User: The target is a HEAT repeat domain-containing protein from Lysinibacillus sp. FJAT-14745, possibly just one domain of it, and the starting design is a 94-residue minibinder.

Target: MFLKEDVHKAMQYKIDVNTPPLVLRKIYKKNDGYLPGMLDTLSSTDLTKLIKIHNGQTYEMALYQNIACHRNVTEEIHQLLLDNSQYEYGVANAVATSGKASIKILERLLKHSSEHVVEHAQLAIKYFKKDK

Starting binder: MKEFAEKAEKVLEGKFGKKLGKFLFKEAKKFLKKDAKIIKKLFDEGKLTPKTYAMQLANFLKNMAKYKGIKLSEEKVEELLEIAIDMVKAFFQQ

Co-folded model of the target and the binder:
């Protein structure tokens, strides 16, 4: 079966724009709740498509973590992740710790109910201004 | 925090040097202690896993190193993730 072979190669698998939910679901379960990396060449359009394709899946948080850190992530994509999750702690923290969030996104995270998320957003703002 | 704390500190010092490794360990401890009950609940509900949370910890530590003027290579970030996985699992008794 093709899915069995994909599971055996889970550590070498790279998520691309056409990766189906069934494949990620199997890898996620077999890899103790973790997903493989994403192709570095995925465009911002590809990332948006992946968010839509995989919305509501049990592995959604792990995928959103990978997307939030991707080299081609955008402010709009970070906001989409936050909106789709309703600023749920795990996604908010992933965006705050990504190292790629814009000042605008980080300032919105300062209003988060978790002091952990707020502290991470504050630190990221500090770095952003110093890096400018 | 578990008795493994001294082992994790020595591993970080060995991989990243004494000064940076000690700093990263101190920041990792603060990260793990914050909101621990909320995180445990998310683990129990299946909404977050220890490995995914460890990636957040590793990204946080990477950013802390950058704040100290040290940009970690991708290889070093992968090593940091492996250590972070061990730290998260030990802290929450995985």
């Amino acid at each position: 079966m093709f899915l069995k072979e994909d599971v055996h190669k889970a550590m070498q698998y790279k998520i691309d724009v056409n990766t189906p939910p069934l494949v990620l679901r199997k890898i996620y379960k077999k890899n103790d709740g973790y997903l493989p990396g994403m192709l570095d060449t995925l465009s911002s359009t590809d990332l948006t498509k992946l968010i839509k394709i995989h919305n509501g899946q049990t592995y959604e948080m792990a995928l959103y973590q990978n997307i939030a850190c991707h080299r081609n992530v955008t402010e709009e994509i970070h906001q989409l992740l936050l909106d789709n999750s309703q600023y749920e702690y795990g996604v908010a923290n992933a965006v705050a710790t990504s190292g790629k969030a814009s000042i605008k996104i980080l300032e919105r995270l300062l209003k988060h109910s978790s002091e952990h998320v707020v502290e991470h957003a504050q630190l990221a703002i500090k770095y952003f201004k110093k890096d400018k | 925090m578990k008795e493994f704390a001294e082992k994790a500190e020595k591993v970080l010092e060995g991989k990243f040097g004494k000064k940076l490794g000690k700093f990263l360990f101190k920041e990792a401890k603060k990260f793990l202690k914050k909101d621990a009950k909320i995180i445990k609940k998310l683990f129990d509900e299946g909404k977050l896993t220890p490995k995914t949370y460890a990636m957040q910890l590793a990204n946080f530590l990477k950013n802390m190193a950058k704040y100290k003027g040290i940009k970690l290579s991708e290889e070093k970030v992968e090593e940091l993730l492996e250590i972070a996985i061990d730290m998260v699992k030990a802290f929450f008794q995985q």

What is the site like?

Model: It is mostly helical. Target Y89 lies against binder helix 3, while binder helix 4 runs from the target's D32–Y34 loop past N93 and T97 to H120, L123 and Y127. Target E115 and E119 form an acidic edge. All structures and binding outcomes here are computed, not measured.

User: Each mutant modifies the incumbent, the best binder so far. Binder I38, in helix 3, rests on target Y89, while V77, in helix 5, has no stable contact. Is I38L+V77A expected to enhance or reduce affinity?

Model: It is expected to enhance it, so this becomes the incumbent. L38 still meets target Y89, and A77 stays off the interface. Leucine may fit the ring better, but neither replacement is isolated, and the contacts don't explain the gain.

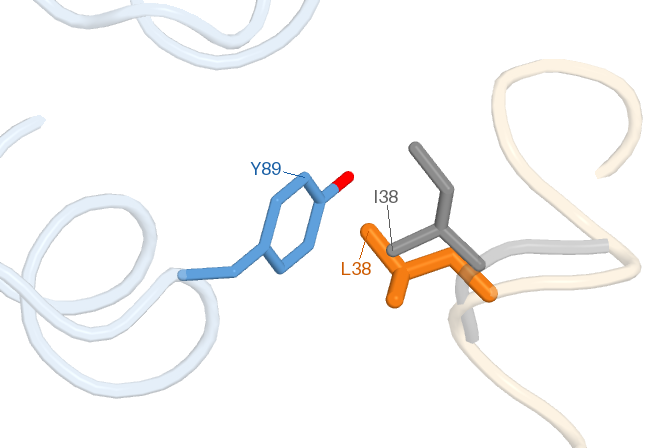
I38L beside target Y89, with the old side chain gray, the new one orange and target residues blue. Each close-up shows one of several predicted models, with close polar atoms joined by dashes; a bond that most other predictions lack is treated as absent in the text.

User: Binder K51, in helix 4, touches target D32 and Y34. In helix 5, E78 grazes the target's N-terminus, L81 meets target F2 and L3, and Q93 has no partner. Is K51I+E78A+L81M+Q93N worth synthesizing for tighter binding?

Model: Probably not; predicted binding is about unchanged, so the incumbent stays. I51 keeps the same neighbors, and M81 shifts to target Y34. Position 51 apparently can do without a charge.

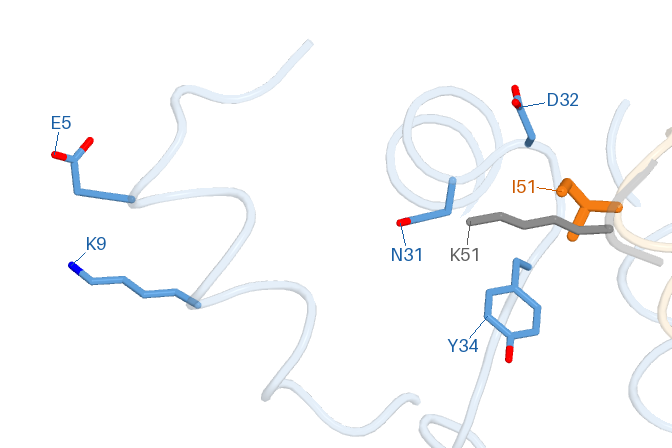
K51I with target N31, D32 and Y34.

User: Binder F31, in helix 2, lies on target H120, L38 on Y89, and L81 on F2 and L3. Y53, in helix 4, skims target Y89, N93 and H116. Up, down or flat: binding after F31Y+L38F+Y53D+L81A?

Model: Far down, in the prediction. Y31 adds a hydrogen bond to target N93 and F38 keeps Y89, but D53 and A81 lose contact. Removing hydrophobic bulk may be costly, though no single replacement can be blamed.

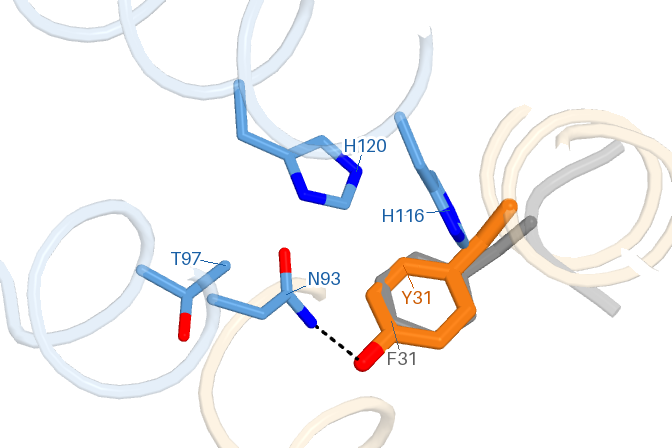
F31Y with target N93, T97, H116 and H120.

User: Binder Q56, in helix 4, hydrogen-bonds to target N93 and the G90 backbone, and nestles against A94. With Q56L, is binding tightened or loosened?

Model: Greatly loosened, by the look of the model. L56 touches target Q65 and A94 but cannot make those hydrogen bonds. This spot seems to need glutamine's amide.

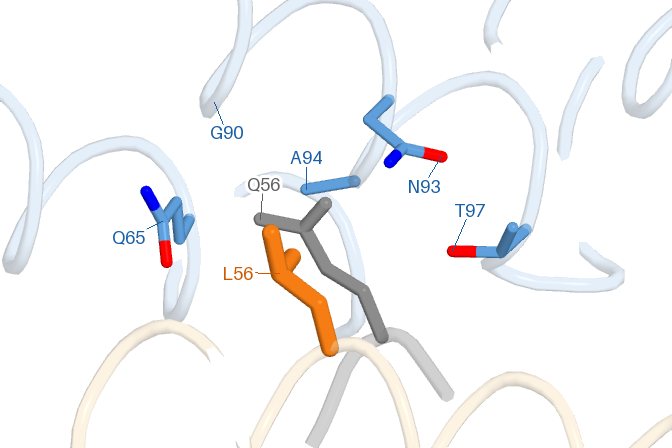
Q56L among target Q65, G90, N93 and A94.

User: Binder L38 and L42, a helical turn apart, both press on target Y89. True or false: L38A+L42Y would outperform the incumbent.

Model: False; it is predicted to do far worse. Y42 reaches target Y89, but A38 doesn't, and binder D35 loses its hold on that tyrosine. A bigger neighbor apparently cannot fill in for the missing leucine.

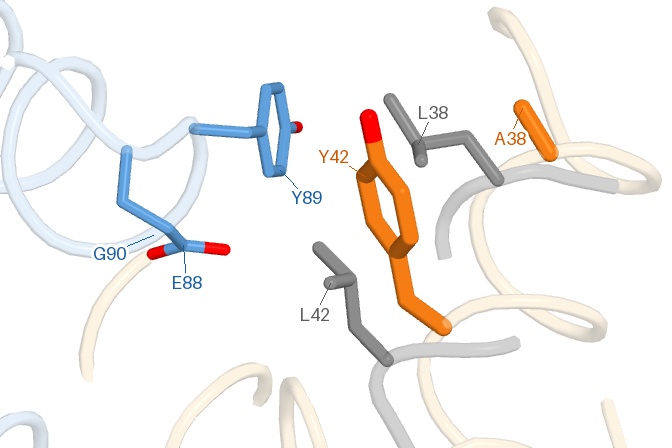
L38A and L42Y with target E88, Y89 and G90.

User: Binder L38 and I39 touch target Y89. F60, in helix 4, covers target T97, H120 and L123, and I85, in helix 5, meets target L3. Should L38M+I39T+F60V+I85Y enhance or reduce affinity?

Model: A large reduction is expected. M38 keeps target Y89 and Y85 finds F2, but T39 only brushes Y89 and V60 falls short of L123. Thinner hydrophobic cover at both patches is a plausible cause.

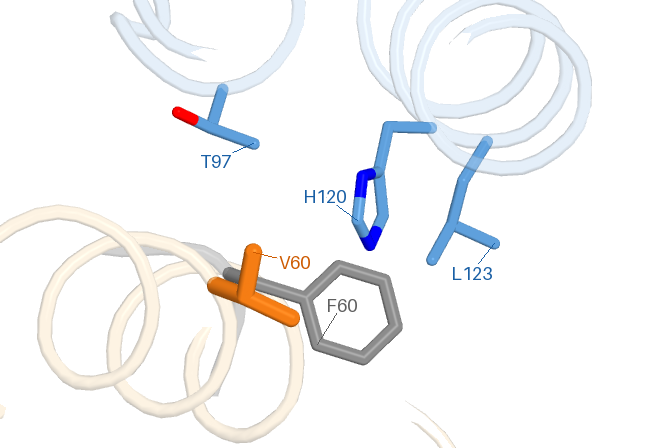
F60V with target T97, H120 and L123.

User: Binder I39, in helix 3, leans on target Y89. Is I39V alone worth making?

Model: Likely yes: predicted binding improves, and it becomes the incumbent. V39 retains the contact, and the backbone of binder G46 gains a hydrogen bond to target Y28. Trimming one carbon while staying nonpolar may let the binder settle closer.

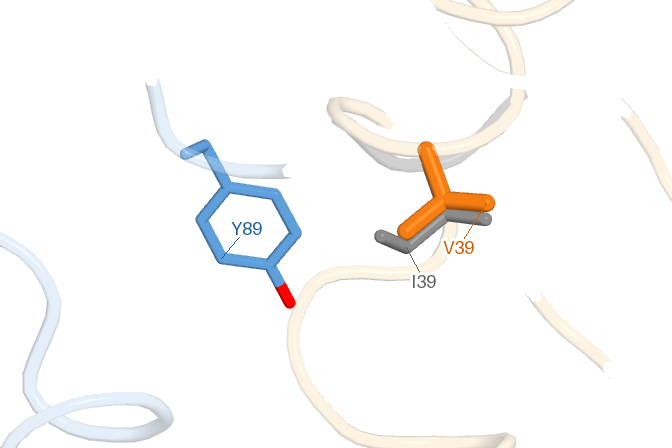
I39V beside target Y89.

User: Binder D35, in the loop before helix 3, hydrogen-bonds to target Y89 and S114. L42 touches target Y89, N63 in helix 4 bonds to the target's T97 backbone, and L81 now meets target Y34. Up, down or flat after D35L+L42V+N63D+L81S?

Model: Sharply down, as modeled. No reliable bound arrangement emerges, so new contacts can't be read. Disturbing several anchors together may be too much.

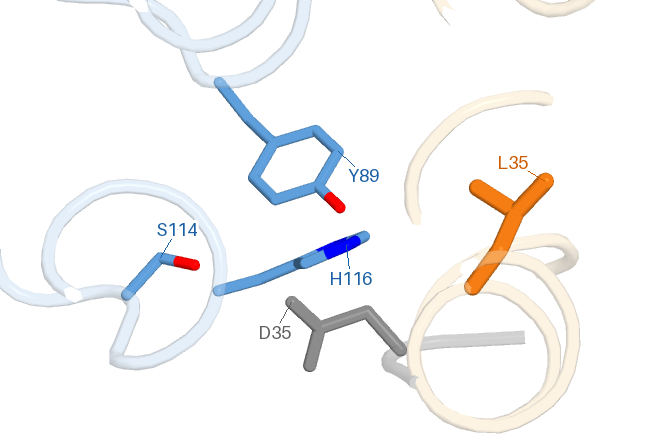
D35L overlaid on the incumbent's pose, with target Y89, S114 and H116.

User: Along binder helix 4, P50 grazes target D32, Q56 bonds to target Q65, G90 and N93, N63 to the T97 backbone, and K66 to Y127. Does P50K+Q56H+N63R+K66R tighten or loosen binding?

Model: The model has it loosening considerably. K50 and R66 keep the old contacts. H56 bonds to target Q65 and N93 but not G90, and R63 trades T97 for the A124 backbone. The original backbone bonds may matter, though the replacements aren't separable.

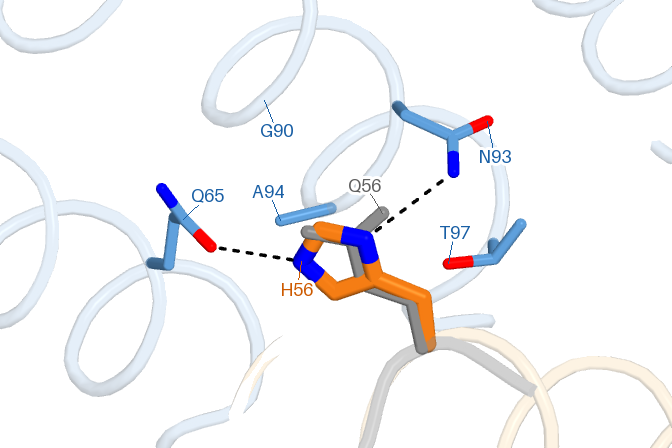
Q56H among target Q65, G90, N93 and A94.

User: Binder K51 touches target D32 and Y34, and M64, in helix 4, skims target L123. D44 in helix 3 and E75 in helix 5 have no lasting contacts. True or false: D44K+K51Y+M64Q+E75K would beat the incumbent.

Model: True, according to the prediction, and all four carry forward. Y51 adds target F2 to its neighbors, Q64 settles onto target L123, and both new lysines stay clear. The broad ring may bridge the target's loop and N-terminus, but it can't take sole credit.

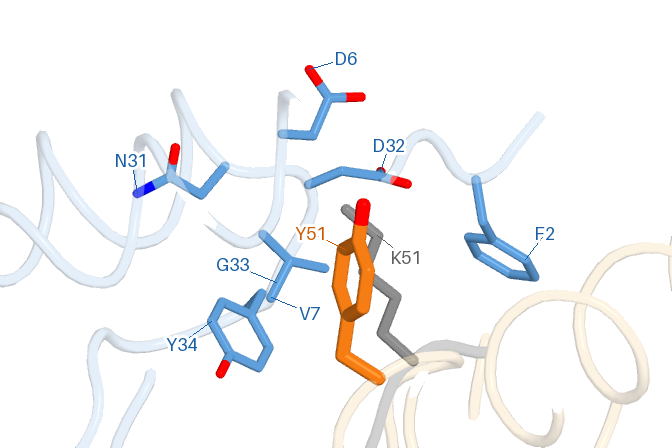
K51Y with target F2, D32 and Y34.

User: Binder loop residue K34 forms salt bridges with target E115 and E119, and D35 bonds to target Y89 and S114. K66 lies on target Y127, while K89, in helix 5, pairs with target D32 and touches M1 and F2. Is K34Y+D35Y+K66L+K89I likely to enhance or reduce affinity?

Model: It is expected to reduce it greatly. Both tyrosines contact target H116 and L66 keeps Y127, but I89 disengages. Losing the salt bridges and D35's hydrogen bonds probably outweighs the new packing.

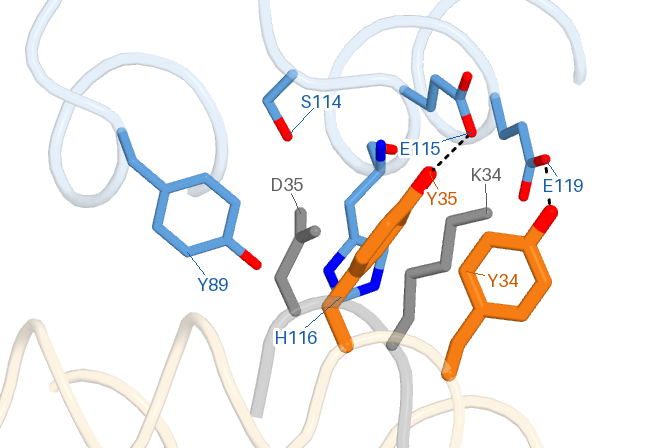
K34Y and D35Y with target Y89, S114, E115, H116 and E119.

User: Binder L38 touches target Y89, and loop residue K47 meets target E88 and bonds through its backbone to Q65. In helix 4, K66 touches target Y127, and Y67 spans K126, Y127 and K130. Is L38F+K47Q+K66L+Y67R worth synthesizing?

Model: Probably not; modeled binding is about level, so nothing carries forward. F38 keeps target Y89, Q47 keeps the backbone bond, L66 moves to target D131, and R67 forms a salt bridge there. These positions seem adaptable, although gains and losses could cancel.

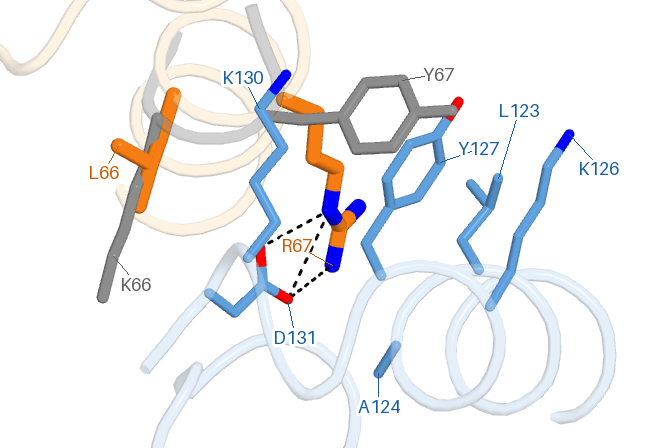
K66L and Y67R with target L123, Y127, K130 and D131.

User: Binder F31 sits against target H116 and H120, and E82, in helix 5, forms a salt bridge with target K4. Up, down or flat with F31T+E82A?

Model: Down, the prediction says. T31 loses the histidines, and A82 only grazes the target's N-terminus. Either the missing ring or the missing charge could be responsible.

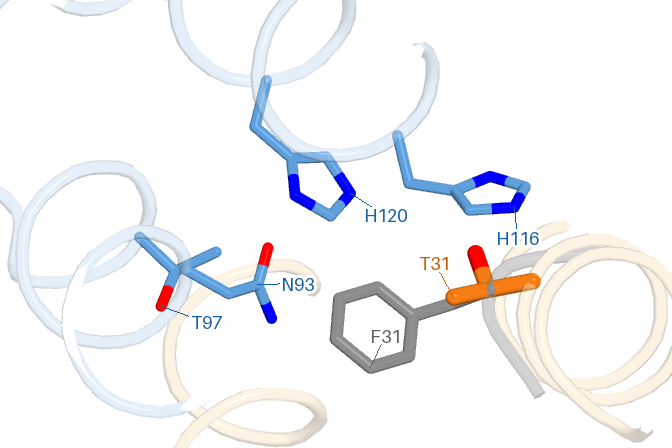
F31T with target H116 and H120.

User: Binder K34 pairs with target E115 and E119, V39 touches Y89, loop residue L48 skims Q65 and G90, and K66 rests on Y127. Tightened or loosened with K34F+V39T+L48E+K66H?

Model: Much loosened, judging by the model, which finds no dependable placement for the binder. Phenylalanine can't pair with glutamates, and threonine puts a hydroxyl where a methyl was, but the cause remains uncertain.

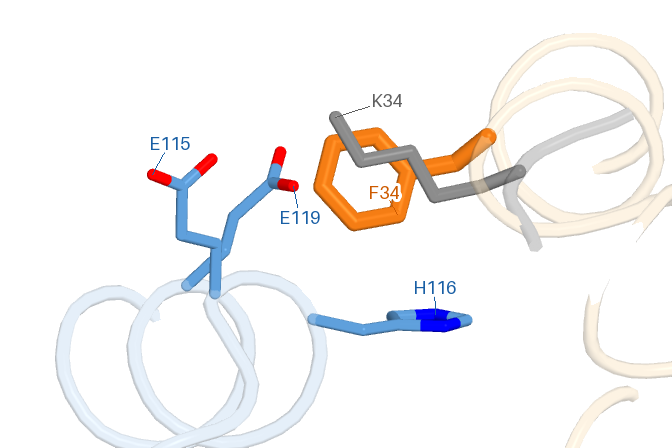
K34F with target E115, H116 and E119.

User: Binder F60 covers target T97, H120 and L123. True or false: F60Y would outperform the incumbent.

Model: False; they are predicted to roughly tie, and the incumbent stays. Y60 holds only target H120 of that set. Keeping an aromatic ring may suffice, with the hydroxyl adding no evident benefit.

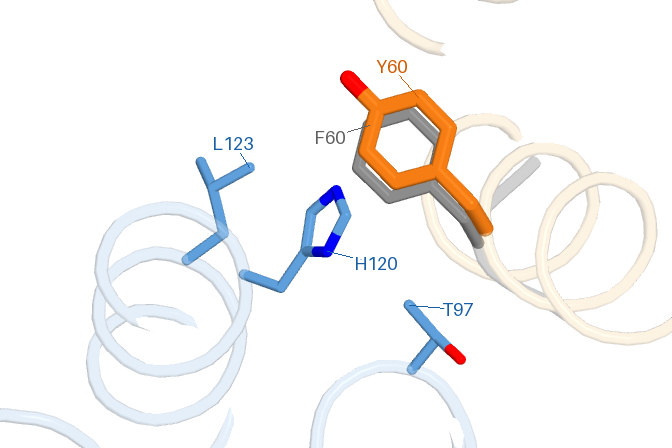
F60Y with target T97, H120 and L123.

User: Binder D35 hydrogen-bonds to target Y89 and S114. By itself, is D35L expected to enhance or reduce affinity?

Model: It is expected to reduce it steeply. L35 touches target Y89 and H116 but can't accept hydrogen bonds from their neighborhood. The carboxylate likely anchors this loop, which fits the earlier mutants lacking it.

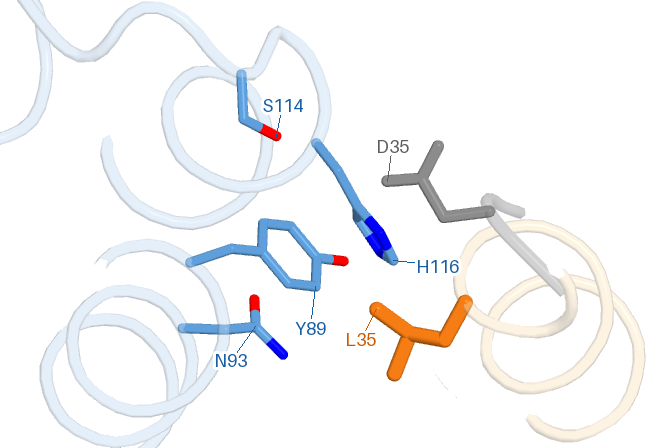
D35L with target Y89, S114 and H116.

User: Binder T49, in the loop before helix 4, lies against target Y28 and G33 and bonds to the G33 backbone. Is T49E worth making?

Model: No, it is predicted to bind far worse. E49 gains a hydrogen bond to target Y28 but loses the one to G33. A long, acidic side chain may sit poorly this near target D32.

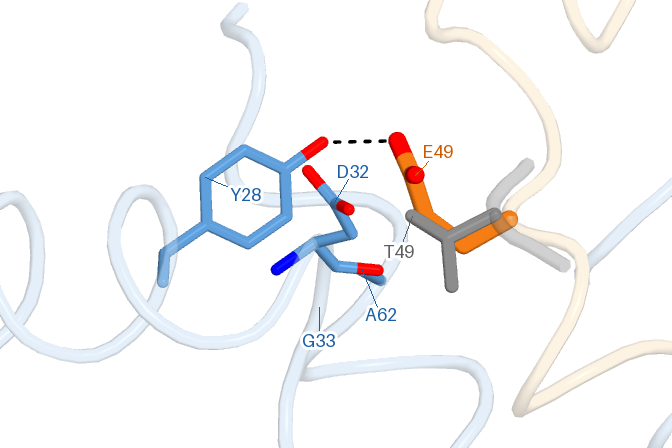
T49E with target Y28, D32 and G33.

User: Which design comes out best?

Model: The one carrying I38L+I39V+D44K+K51Y+M64Q+E75K+V77A. It is predicted to bind far better than the start, with a confidently modeled interface.

Final binder: MKEFAEKAEKVLEGKFGKKLGKFLFKEAKKFLKKDAKLVKKLFKEGKLTPYTYAMQLANFLKNQAKYKGIKLSEKKAEELLEIAIDMVKAFFQQ

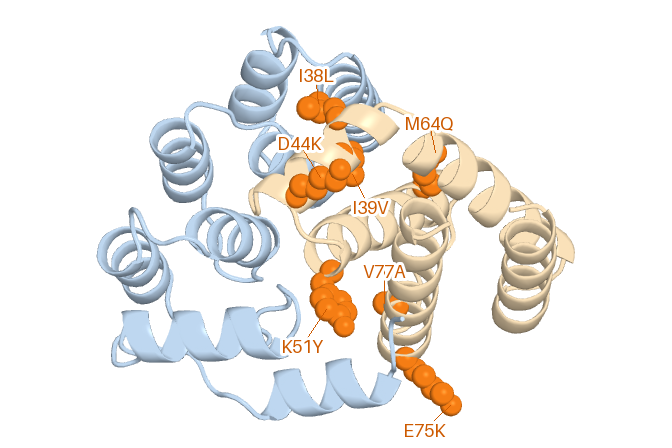
The whole final complex, with the target pale blue, the binder pale orange and side chains that differ from the start as orange spheres.

User: What does this target want from a binder?

Model: The predictions favor precise polar anchors beside hydrophobic packing. Single replacements support binder D35 for target Y89 and S114, Q56 for target G90 and N93, and the small hydroxyl-bearing T49 at target G33. They also favor valine over isoleucine at binder 39, and accept phenylalanine or tyrosine at 60, against target H120.

Combined replacements give weaker evidence. They favor leucines at binder 38 and 42 around target Y89, F31 on the target's histidines, Y51 by its D32 loop, and N63 at its T97 backbone. They also favor complementary charges: binder K34 for target E115 and E119, E82 for K4, and K89 for D32.

Avoid leucine at binder 35 or 56 and glutamate at 49. Be wary, too, of stripping salt bridges, shrinking binder 31, 38 or 60, or making 39 polar.